# Step by Step Along a Binder for Chromosomal Protein MC1

The target is chromosomal protein MC1.

Target sequence: MATASGKKNFVLLKGNNDTPHVFSSRQPRGAALKAANKGHTNIRLRERGTNRVHVFTGKRERVSLPNNAPSWLAGKNNDGKVWKAVVSKKGVERL

Starting binder: EEEEEADEMALDLLLDALDEFDDEEETKDFSLYEIENSEDKTIVFLLFYTKDGGGRQFLFVARYEANKYKVVLTTYDNGKIKETERYEYYQ

The predicted pose of the binder on its target:
């Protein structure tokens, strides 16, 4: 089922300046999740070739496996903890 | 380095599945869990998605099997399997 068409490159910004970090995804939410999973908290993503900046906050934390995870995952991880990344969209800005 | 590329492929497949399920952008109820590699070299990403206004929760699971570069994508709808797809990558 998976398709690769429609992916965009999002450049992580520091302030209004490009950093070397680029996240590829079909939508800004996917790029933001990738950035959060790498530990970024102030997530400003410019769609390459545009002046549109998608703004999110991100968090990555060590937590217990969620209760609604598939049962076969129980006991598969060290210490019972996994990494959790979350994002919250703040808006869109133009440079 | 090959494991890092396979991890990216698995995560890409998970996010692609989410976008096909719901192409509307949403800033809430997205939680991505990464379960670190074990002795069997299986890497699992869990992505939780909850639809607005409903009690339905979707869980997307991408499971990478290192020996064959396989990703098994399973979609759960309120705890019940809705779909399972398998992707094979050979290097």
């Amino acid at each position: 089922m998976a398709t690769a068409s429609g992916k965009k490159n999002f450049v992580l910004l520091k302030g209004n300046n490009d950093t070397p970090h680029v996240f590829s995804s079909r939508q800004p939410r996917g790029a933001a999740l990738k950035a959060a999973n790498k530990g970024h908290t102030n997530i400003r993503l410019r769609e390459r070739g545009t002046n549109r900046v998608h703004v999110f906050t991100g968090k990555r934390e060590r937590v217990s496996l969620p209760n609604n995870a598939p049962s076969w995952l129980a006991g598969k991880n060290n210490d019972g903890k996994v990494w959790k990344a979350v994002v919250s969209k703040k808006g869109v800005e133009r440079l | 380095e090959e494991e890092e590329e396979a991890d990216e492929m698995a995560l890409d497949l998970l996010l692609d599945a989410l976008d096909e399920f719901d192409d509307e952008e949403e800033t809430k109820d997205f939680s991505l869990y990464e379960i670190e590699n074990s002795e069997d070299k299986t890497i699992v990403f869990l992505l939780f998605y909850t639809k607005d206004g409903g009690g339905r929760q979707f869980l997307f699971v991408a499971r990478y099997e290192a020996n064959k570069y396989k990703v098994v994508l399973t979609t759960y709808d309120n705890g019940k399997i809705k779909e399972t797809e398998r992707y094979e990558y050979y290097q």

Every structure and every outcome below was computed; nothing here was measured, so a "better" step means only a predicted gain in binding.

## E to T at position 26, T to N at position 27, Y to K at position 87

If E to T at position 26, T to N at position 27 and Y to K at position 87 were tested together, the variant should come out behind the running best, which at this point was the starting binder. Positions 26 and 27 sit in the loop after the binder's first helix, and position 87 lies in its last strand. None of the three original residues held a steady contact with the target. Afterwards only N27 came near it, grazing the target's K89. Elsewhere, the binder's V44 and R63 both lost their packing against the target's W72, and L18 lost its packing on R29. The three changes came together, so the drop can't be pinned on any one of them. The starting binder was kept.

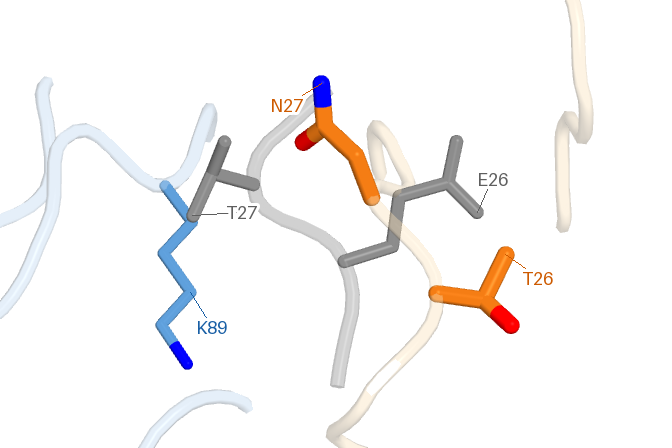
The changes T to N at position 27 and E to T at position 26, with the old binder in gray laid onto the new pose, the new side chains in orange and the target's K89 in blue. Each close-up shows one of several predicted models, with close polar atoms joined by dashes; some don't hold up in repeat predictions, and the text doesn't count them.

## D to E at position 12, L to F at position 13, Y to F at position 87

The interaction between the target and the variant with D to E at position 12, L to F at position 13 and Y to F at position 87 was predicted to suffer badly. In the running best, D12 sat on the first helix and formed salt bridges with two target lysines, K7 and K34. L13 and Y87 had no steady target contact. The new model was too uncertain for its contacts to be read, so it can't show what E12 or F13 did. E keeps the negative charge of D but is longer, and F is bulkier than L; which of these mattered, if either, stays open. The starting binder was kept again.

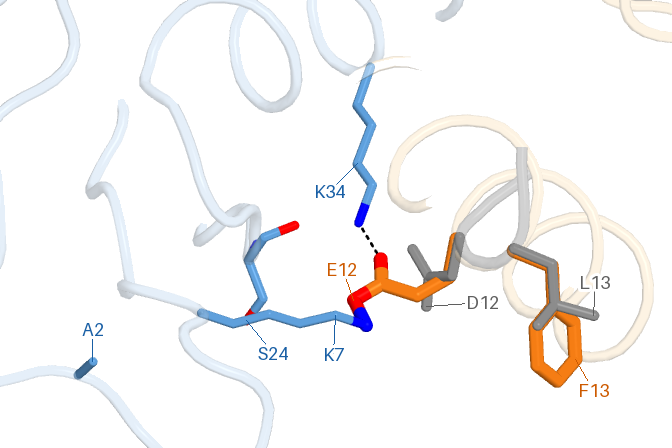
The changes D to E at position 12 and L to F at position 13, drawn with the target's A2, K7, S24 and K34.

## Y to L at position 76

Against the target, the form with Y to L at position 76 was predicted to perform about on a par with the running best. Y76 is in the binder's fourth strand, where its ring packed on the target's P70. The shorter L76 made no steady contact. Losing that touch cost little in the prediction, which suggests that the contact between Y76 and P70 contributed little. With no gain to show, the change was not carried forward, and Y76 stayed.

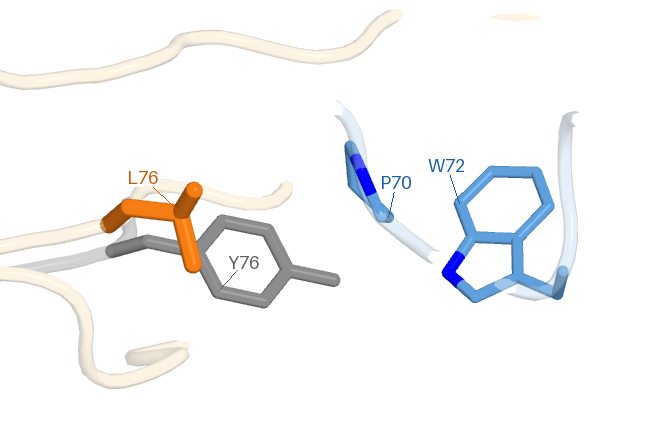
The change Y to L at position 76, drawn with the target's P70 and W72.

## D to E at position 29, F to Y at position 30, T to R at position 74

Taken together, D to E at position 29, F to Y at position 30 and T to R at position 74 appeared to favor binding in the prediction. Positions 29 and 30 open the binder's first strand, which runs alongside a strand of the target. D29 had made no steady contact, while E29 packed on the target's V86 and hydrogen-bonded to S88. F30 had packed on R29; Y30 kept that packing, added L33, hydrogen-bonded to R29 and paired backbone to backbone with V87. R74, in the fourth strand, only grazed W72. A likely reason is that the added polar groups found polar partners, but the trio was never separated, so no single change earns the credit. All three were carried forward in a new running best.

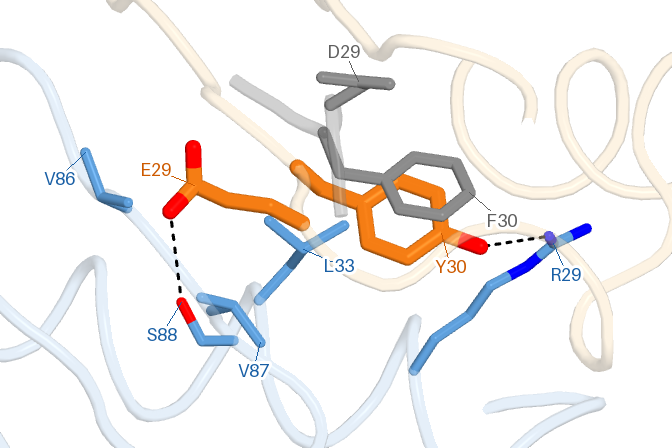
The changes F to Y at position 30 and D to E at position 29, drawn with the target's R29, L33, V86, V87 and S88.

## K to L at position 28

If K to L at position 28 were tested, it should come out far behind the running best. K28 is the last loop residue before the first strand, and its backbone paired with the backbone of the target's K89. L28 kept that pairing, so the damage must lie elsewhere. Nearby, E29 lost its hydrogen bond to S88, and L47 no longer packed on L33. One plausible reading is that a greasy side chain suits this loop poorly, since L28 found nothing greasy on the target to pack against. K28 was retained.

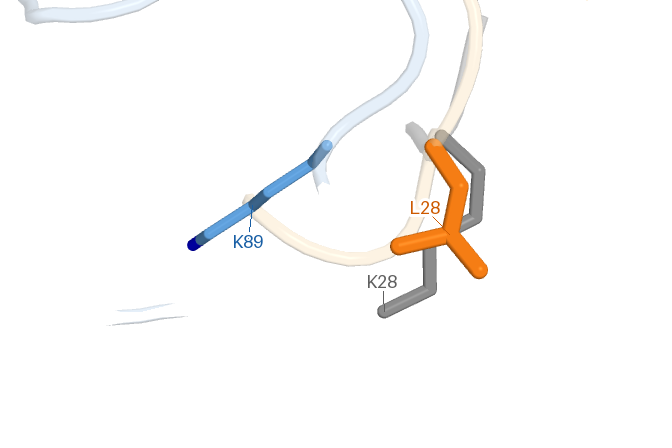
The change K to L at position 28, drawn with the target's K89.

## N to G at position 67

The interaction between the target and the variant with N to G at position 67 was predicted to benefit. This residue lies in a loop on the binder and touched the target neither before nor after, so any effect had to be indirect. Three greasy contacts appeared elsewhere: I35 on the target's L73, V44 on W72 and L46 on P66. Two others went: S38's hydrogen bond to N78 and F48's packing on P66. Glycine is the smallest and most flexible residue, and it may have let the loop settle differently, though the contacts don't prove it. G67 joined the running best.

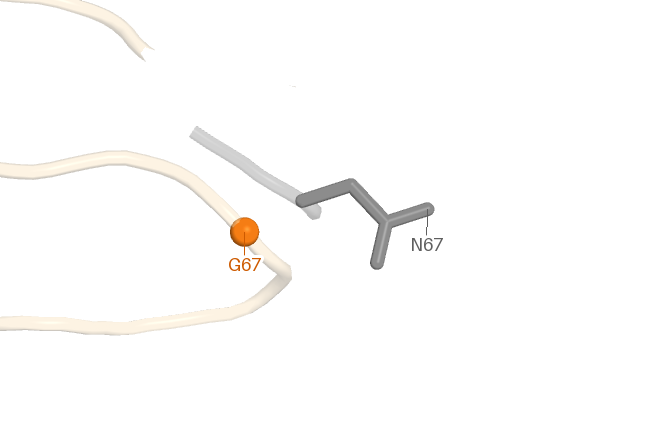
The change N to G at position 67, where no target residue is close enough to be drawn.

## K to F at position 28

Against the target, the form with K to F at position 28 was predicted to perform far worse than the running best. This is the same loop position where L had been tried. This time the backbone pairing with the target's K89 disappeared too, and F28 made no steady contact of its own. The binder's D16 also lost a salt bridge with R26. The two greasy replacements differed in shape and in whether they kept the backbone pairing, yet both were predicted to do great harm, which fits the idea that this spot wants a polar side chain. K28 stayed.

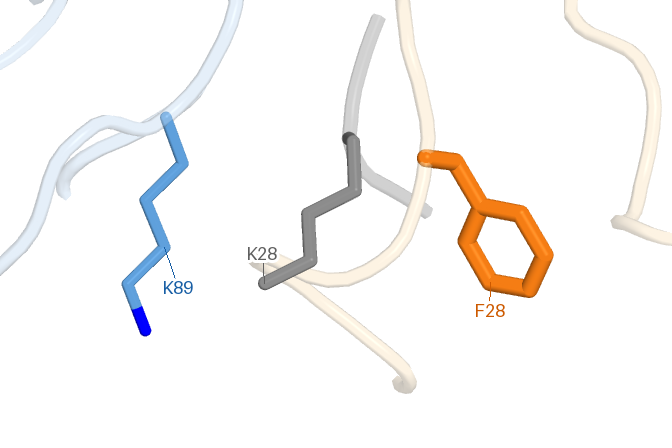
The change K to F at position 28, drawn with the target's K89.

## E to Q at position 29, E to M at position 34, L to E at position 46

Taken together, E to Q at position 29, E to M at position 34 and L to E at position 46 appeared to disfavor binding in the prediction. Q29 kept both of E29's contacts, with V86 and S88. At position 34, in the middle of the first strand, E had bonded to the target's N37 and R60; M34 gave up both, kept the backbone pairing with W83 and packed on W83 instead. At position 46, in the second strand, L had packed on P66, A69 and L73, while E46 only grazed P66. A charged side chain among greasy neighbors is a likely cost, but the changes weren't tested apart. None was carried forward.

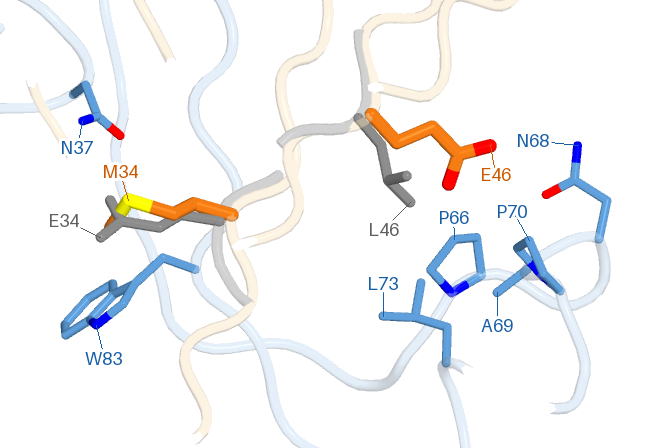
The changes E to M at position 34 and L to E at position 46, drawn with the target's N37, P66, N68, A69, P70, L73 and W83.

## R to M at position 63

If R to M at position 63 were tested, it should come out about level with the running best. R63 sits in the third strand and packed on the target's W72. M63 did the same, without the positive charge. Around it contacts were traded: L59 and R74 gained packing on P70, while V44 lost W72 and L46 lost P66. The even result suggests that the packing on W72 matters more here than the charge. R63 was kept.

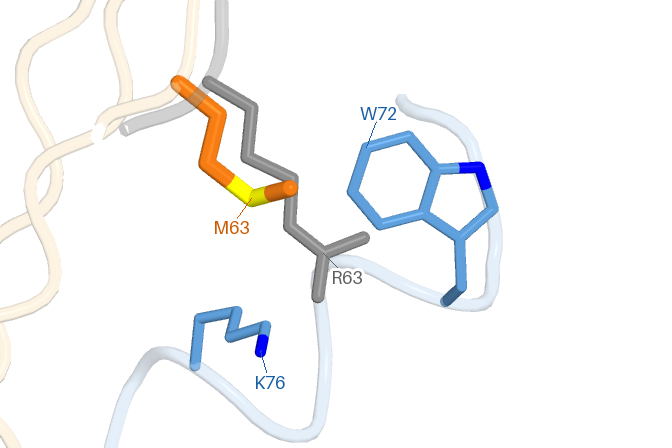
The change R to M at position 63, drawn with the target's W72 and K76.

## R to F at position 74

The interaction between the target and the variant with R to F at position 74 was predicted to suffer. In the running best, R74 lightly touched the target's N68 and P70 from the fourth strand. F74 touched nothing steadily. V44 lost its packing on W72 and V61 its packing on P70, while F48 and L59 picked up contacts with P66 and P70. F is shorter than R, which may be why it failed to reach the target. R74 stayed.

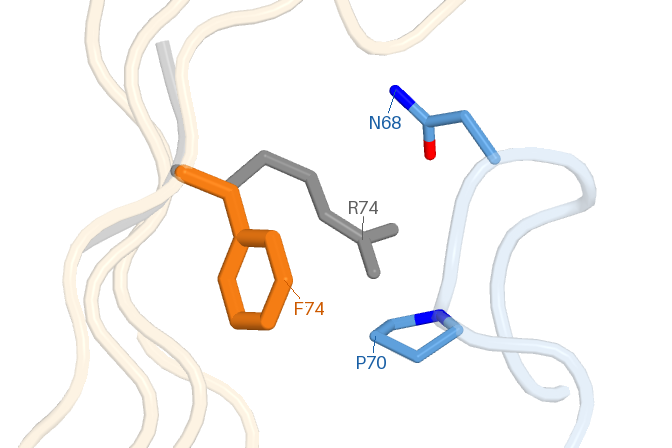
The change R to F at position 74, drawn with the target's N68 and P70.

## R to H at position 74

Against the target, the form with R to H at position 74 was predicted to perform worse than the running best. H74, like F74 before it, lost the light touches on the target's N68 and P70. L46 also let go of P66, and I35 of L73. H is polar where F is greasy, yet both fell behind. What they share is a shorter side chain than R, so reach is a reasonable guess at what counts here. R74 was kept once more.

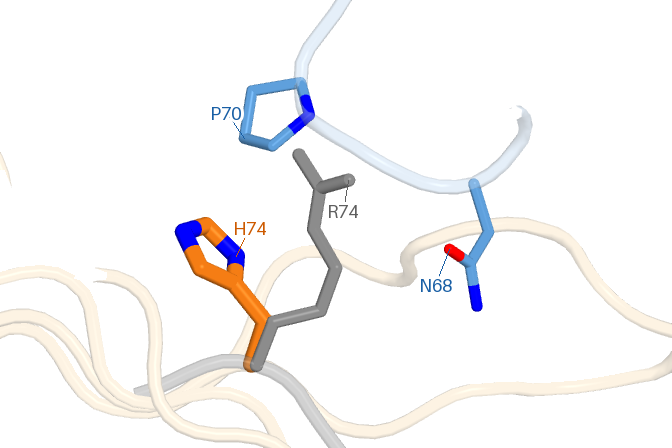
The change R to H at position 74, drawn with the target's N68 and P70.

## E to W at position 34

Taken on its own, E to W at position 34 appeared to disfavor binding strongly in the prediction. E34 had hydrogen-bonded to the target's N37 and formed a salt bridge with R60. W34 lost both and packed on W83, while the backbone pairing with W83 held. V44 lost W72 and L47 lost L33. The extra aromatic contact did not make up for the rest, perhaps because so large a side chain is hard to fit in this strand. E34 was retained.

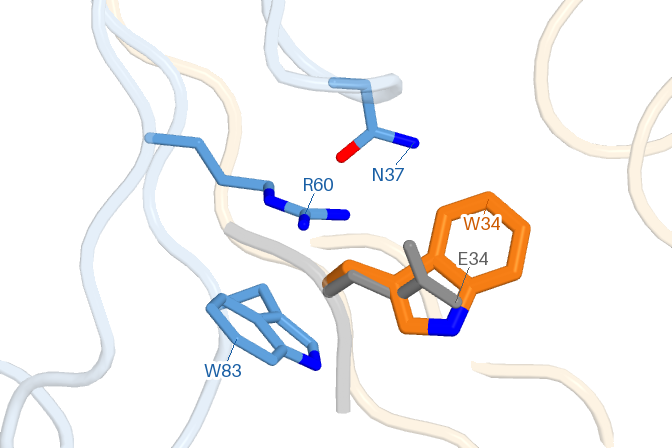
The change E to W at position 34, drawn with the target's N37, R60 and W83.

## E to I at position 29, L to F at position 32, T to Y at position 42

If E to I at position 29, L to F at position 32 and T to Y at position 42 were tested together, the variant should come out far behind the running best. I29 only grazed V86 and V87 and lost the hydrogen bond to the target's S88. L32 had packed on N37 and paired through its backbone with A85; F32 lost both and barely met W83. Y42, in the second strand, gained packing on W72. The whole binder shifted in the model, and Y30 lost its hydrogen bond to R29. Disrupted strand pairing may explain much of this, but the changes can't be judged separately. None was kept.

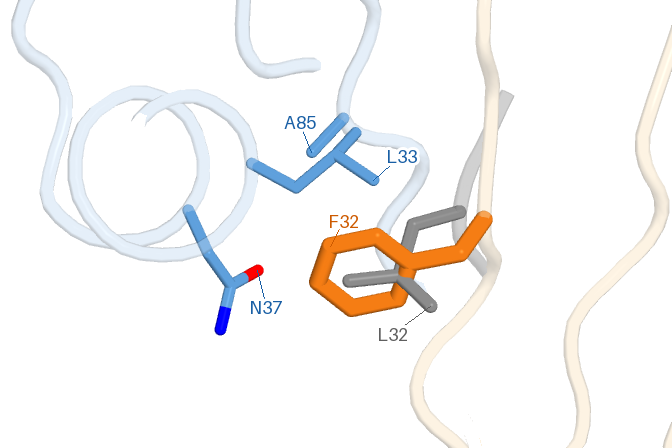
The change L to F at position 32, drawn with the target's L33, N37 and A85.

## R to K at position 63

The interaction between the target and the variant with R to K at position 63 was predicted to suffer. K63 kept the positive charge but lost the packing on the target's W72. V44 also lost W72, L46 lost P66 and V61 lost P70. M at this position had shed the charge, kept W72 and come out level. The pair suggests that contact with the W72 ring is what this position supplies. R63 stayed.

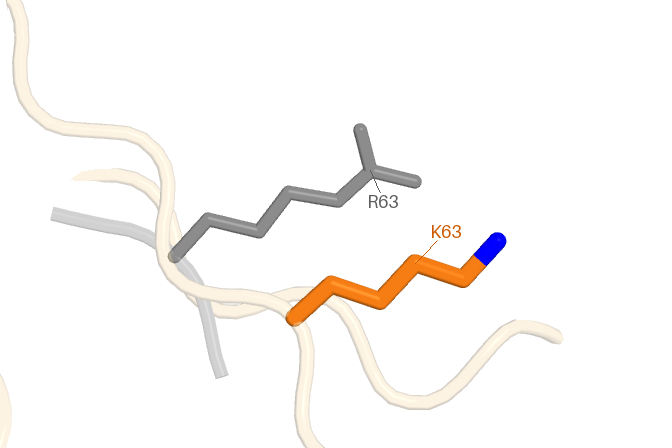
The change R to K at position 63, with the old binder laid onto the new pose and no target residue close enough to be drawn.

## E to H at position 34

Against the target, the form with E to H at position 34 was predicted to perform better than the running best. H34 gave up the hydrogen bond to the target's N37 and the salt bridge with R60, just as W34 had, and kept only the backbone pairing with W83. The one gain elsewhere was L11 packing on K34. These contacts don't explain the improvement. H34 was carried forward.

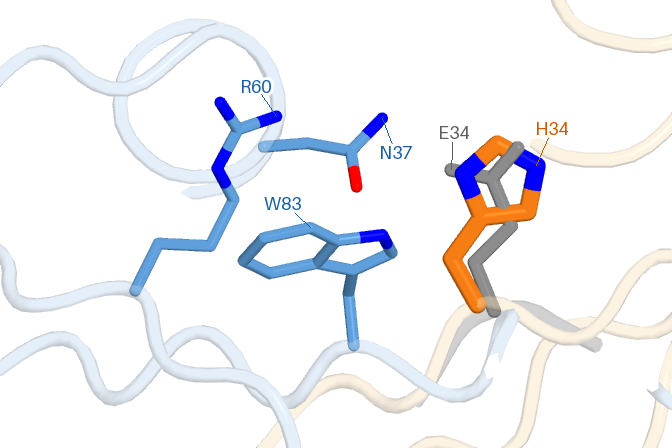
The change E to H at position 34, drawn with the target's N37, R60 and W83.

## D to N at position 22

Taken on its own, D to N at position 22 appeared to disfavor binding strongly in the prediction. Position 22 is in the loop just after the first helix, where the binder's backbone hydrogen-bonds to the target's R29. N22 kept that bond. What it lost was the negative charge, which probably helped beside a positively charged arginine. L46 and V61 also lost their packing on P66 and P70. D22 was kept.

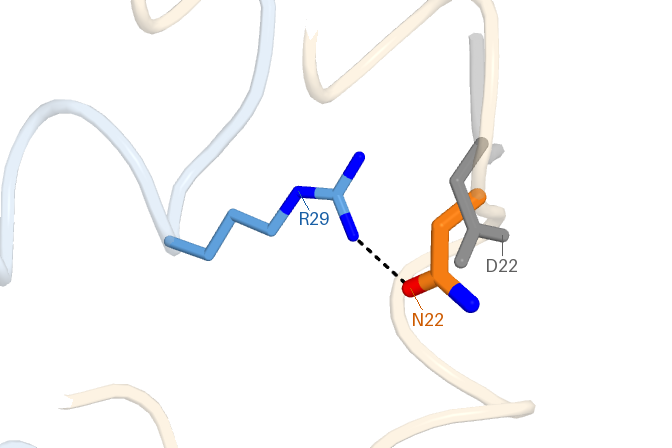
The change D to N at position 22, drawn with the target's R29.

## D to Y at position 19

If D to Y at position 19 were tested, it should come out behind the running best. D19, near the end of the first helix, packed on the target's R26 and Q27 and formed a salt bridge with R29. Y19 made more contacts: it packed on all three residues and hydrogen-bonded to S25 and to the backbone of G30. But the salt bridge was gone, and D16 lost its own with K7. Losing negative charge near so many positive residues is the likeliest cost. D19 stayed.

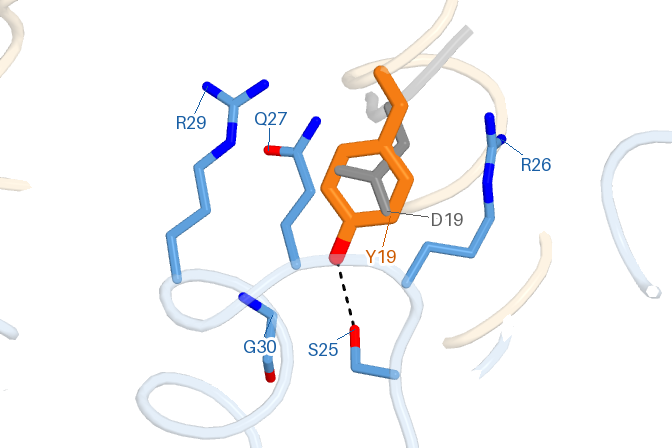
The change D to Y at position 19, drawn with the target's S25, R26, Q27, R29 and G30.

The overall best was therefore the variant with H34, built on E29, Y30, R74 and G67. It was predicted to bind far better than the starting binder.

Final binder: EEEEEADEMALDLLLDALDEFDDEEETKEYSLYHIENSEDKTIVFLLFYTKDGGGRQFLFVARYEAGKYKVVLRTYDNGKIKETERYEYYQ

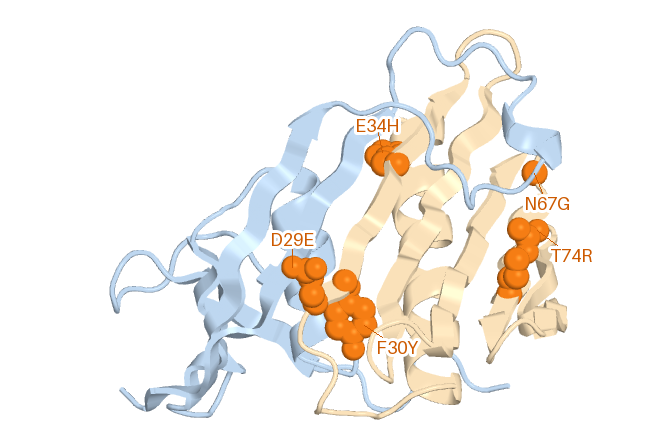
The whole final complex, with the target in pale blue, the binder in pale orange and the side chains that differ from the start as orange spheres.

## What this target wants from a binder

The predictions favor a negatively charged first helix and following loop. D12, D16 and D19 face the target's K7, R26, Q27 and R29, with K34 also in reach of D12. Replacing D19 or D22 with an uncharged residue was predicted to hurt, even when contacts were kept or added. Whether E could stand in for D12 is unclear, because it was tried only alongside other changes.

The first strand carries the backbone pairing with the target, from K28 to H34. Position 28 favors K over L or F. E29 and Y30 look well suited to S88 and R29, but they arrived together with R74. Position 34 favors H over E, and W looks like a poor choice; M was tried only in company. L32 is best left alone, though F there was never tested by itself.

On the second and third strands, V44, L46 and V61 offer greasy side chains to the target's P66, A69, P70, W72 and L73. A charge at position 46 looks risky, with the same caution about combined changes. Position 63 needs a side chain that can lie against W72, which R and M managed and K did not. Position 74 favors the long R over F or H, while Y76 seems to matter little.

Finally, contact counting is a weak guide here. G67 touches nothing on the target and H34 gave up two bonds, yet both were predicted to help, while Y19 gained contacts and was predicted to hurt.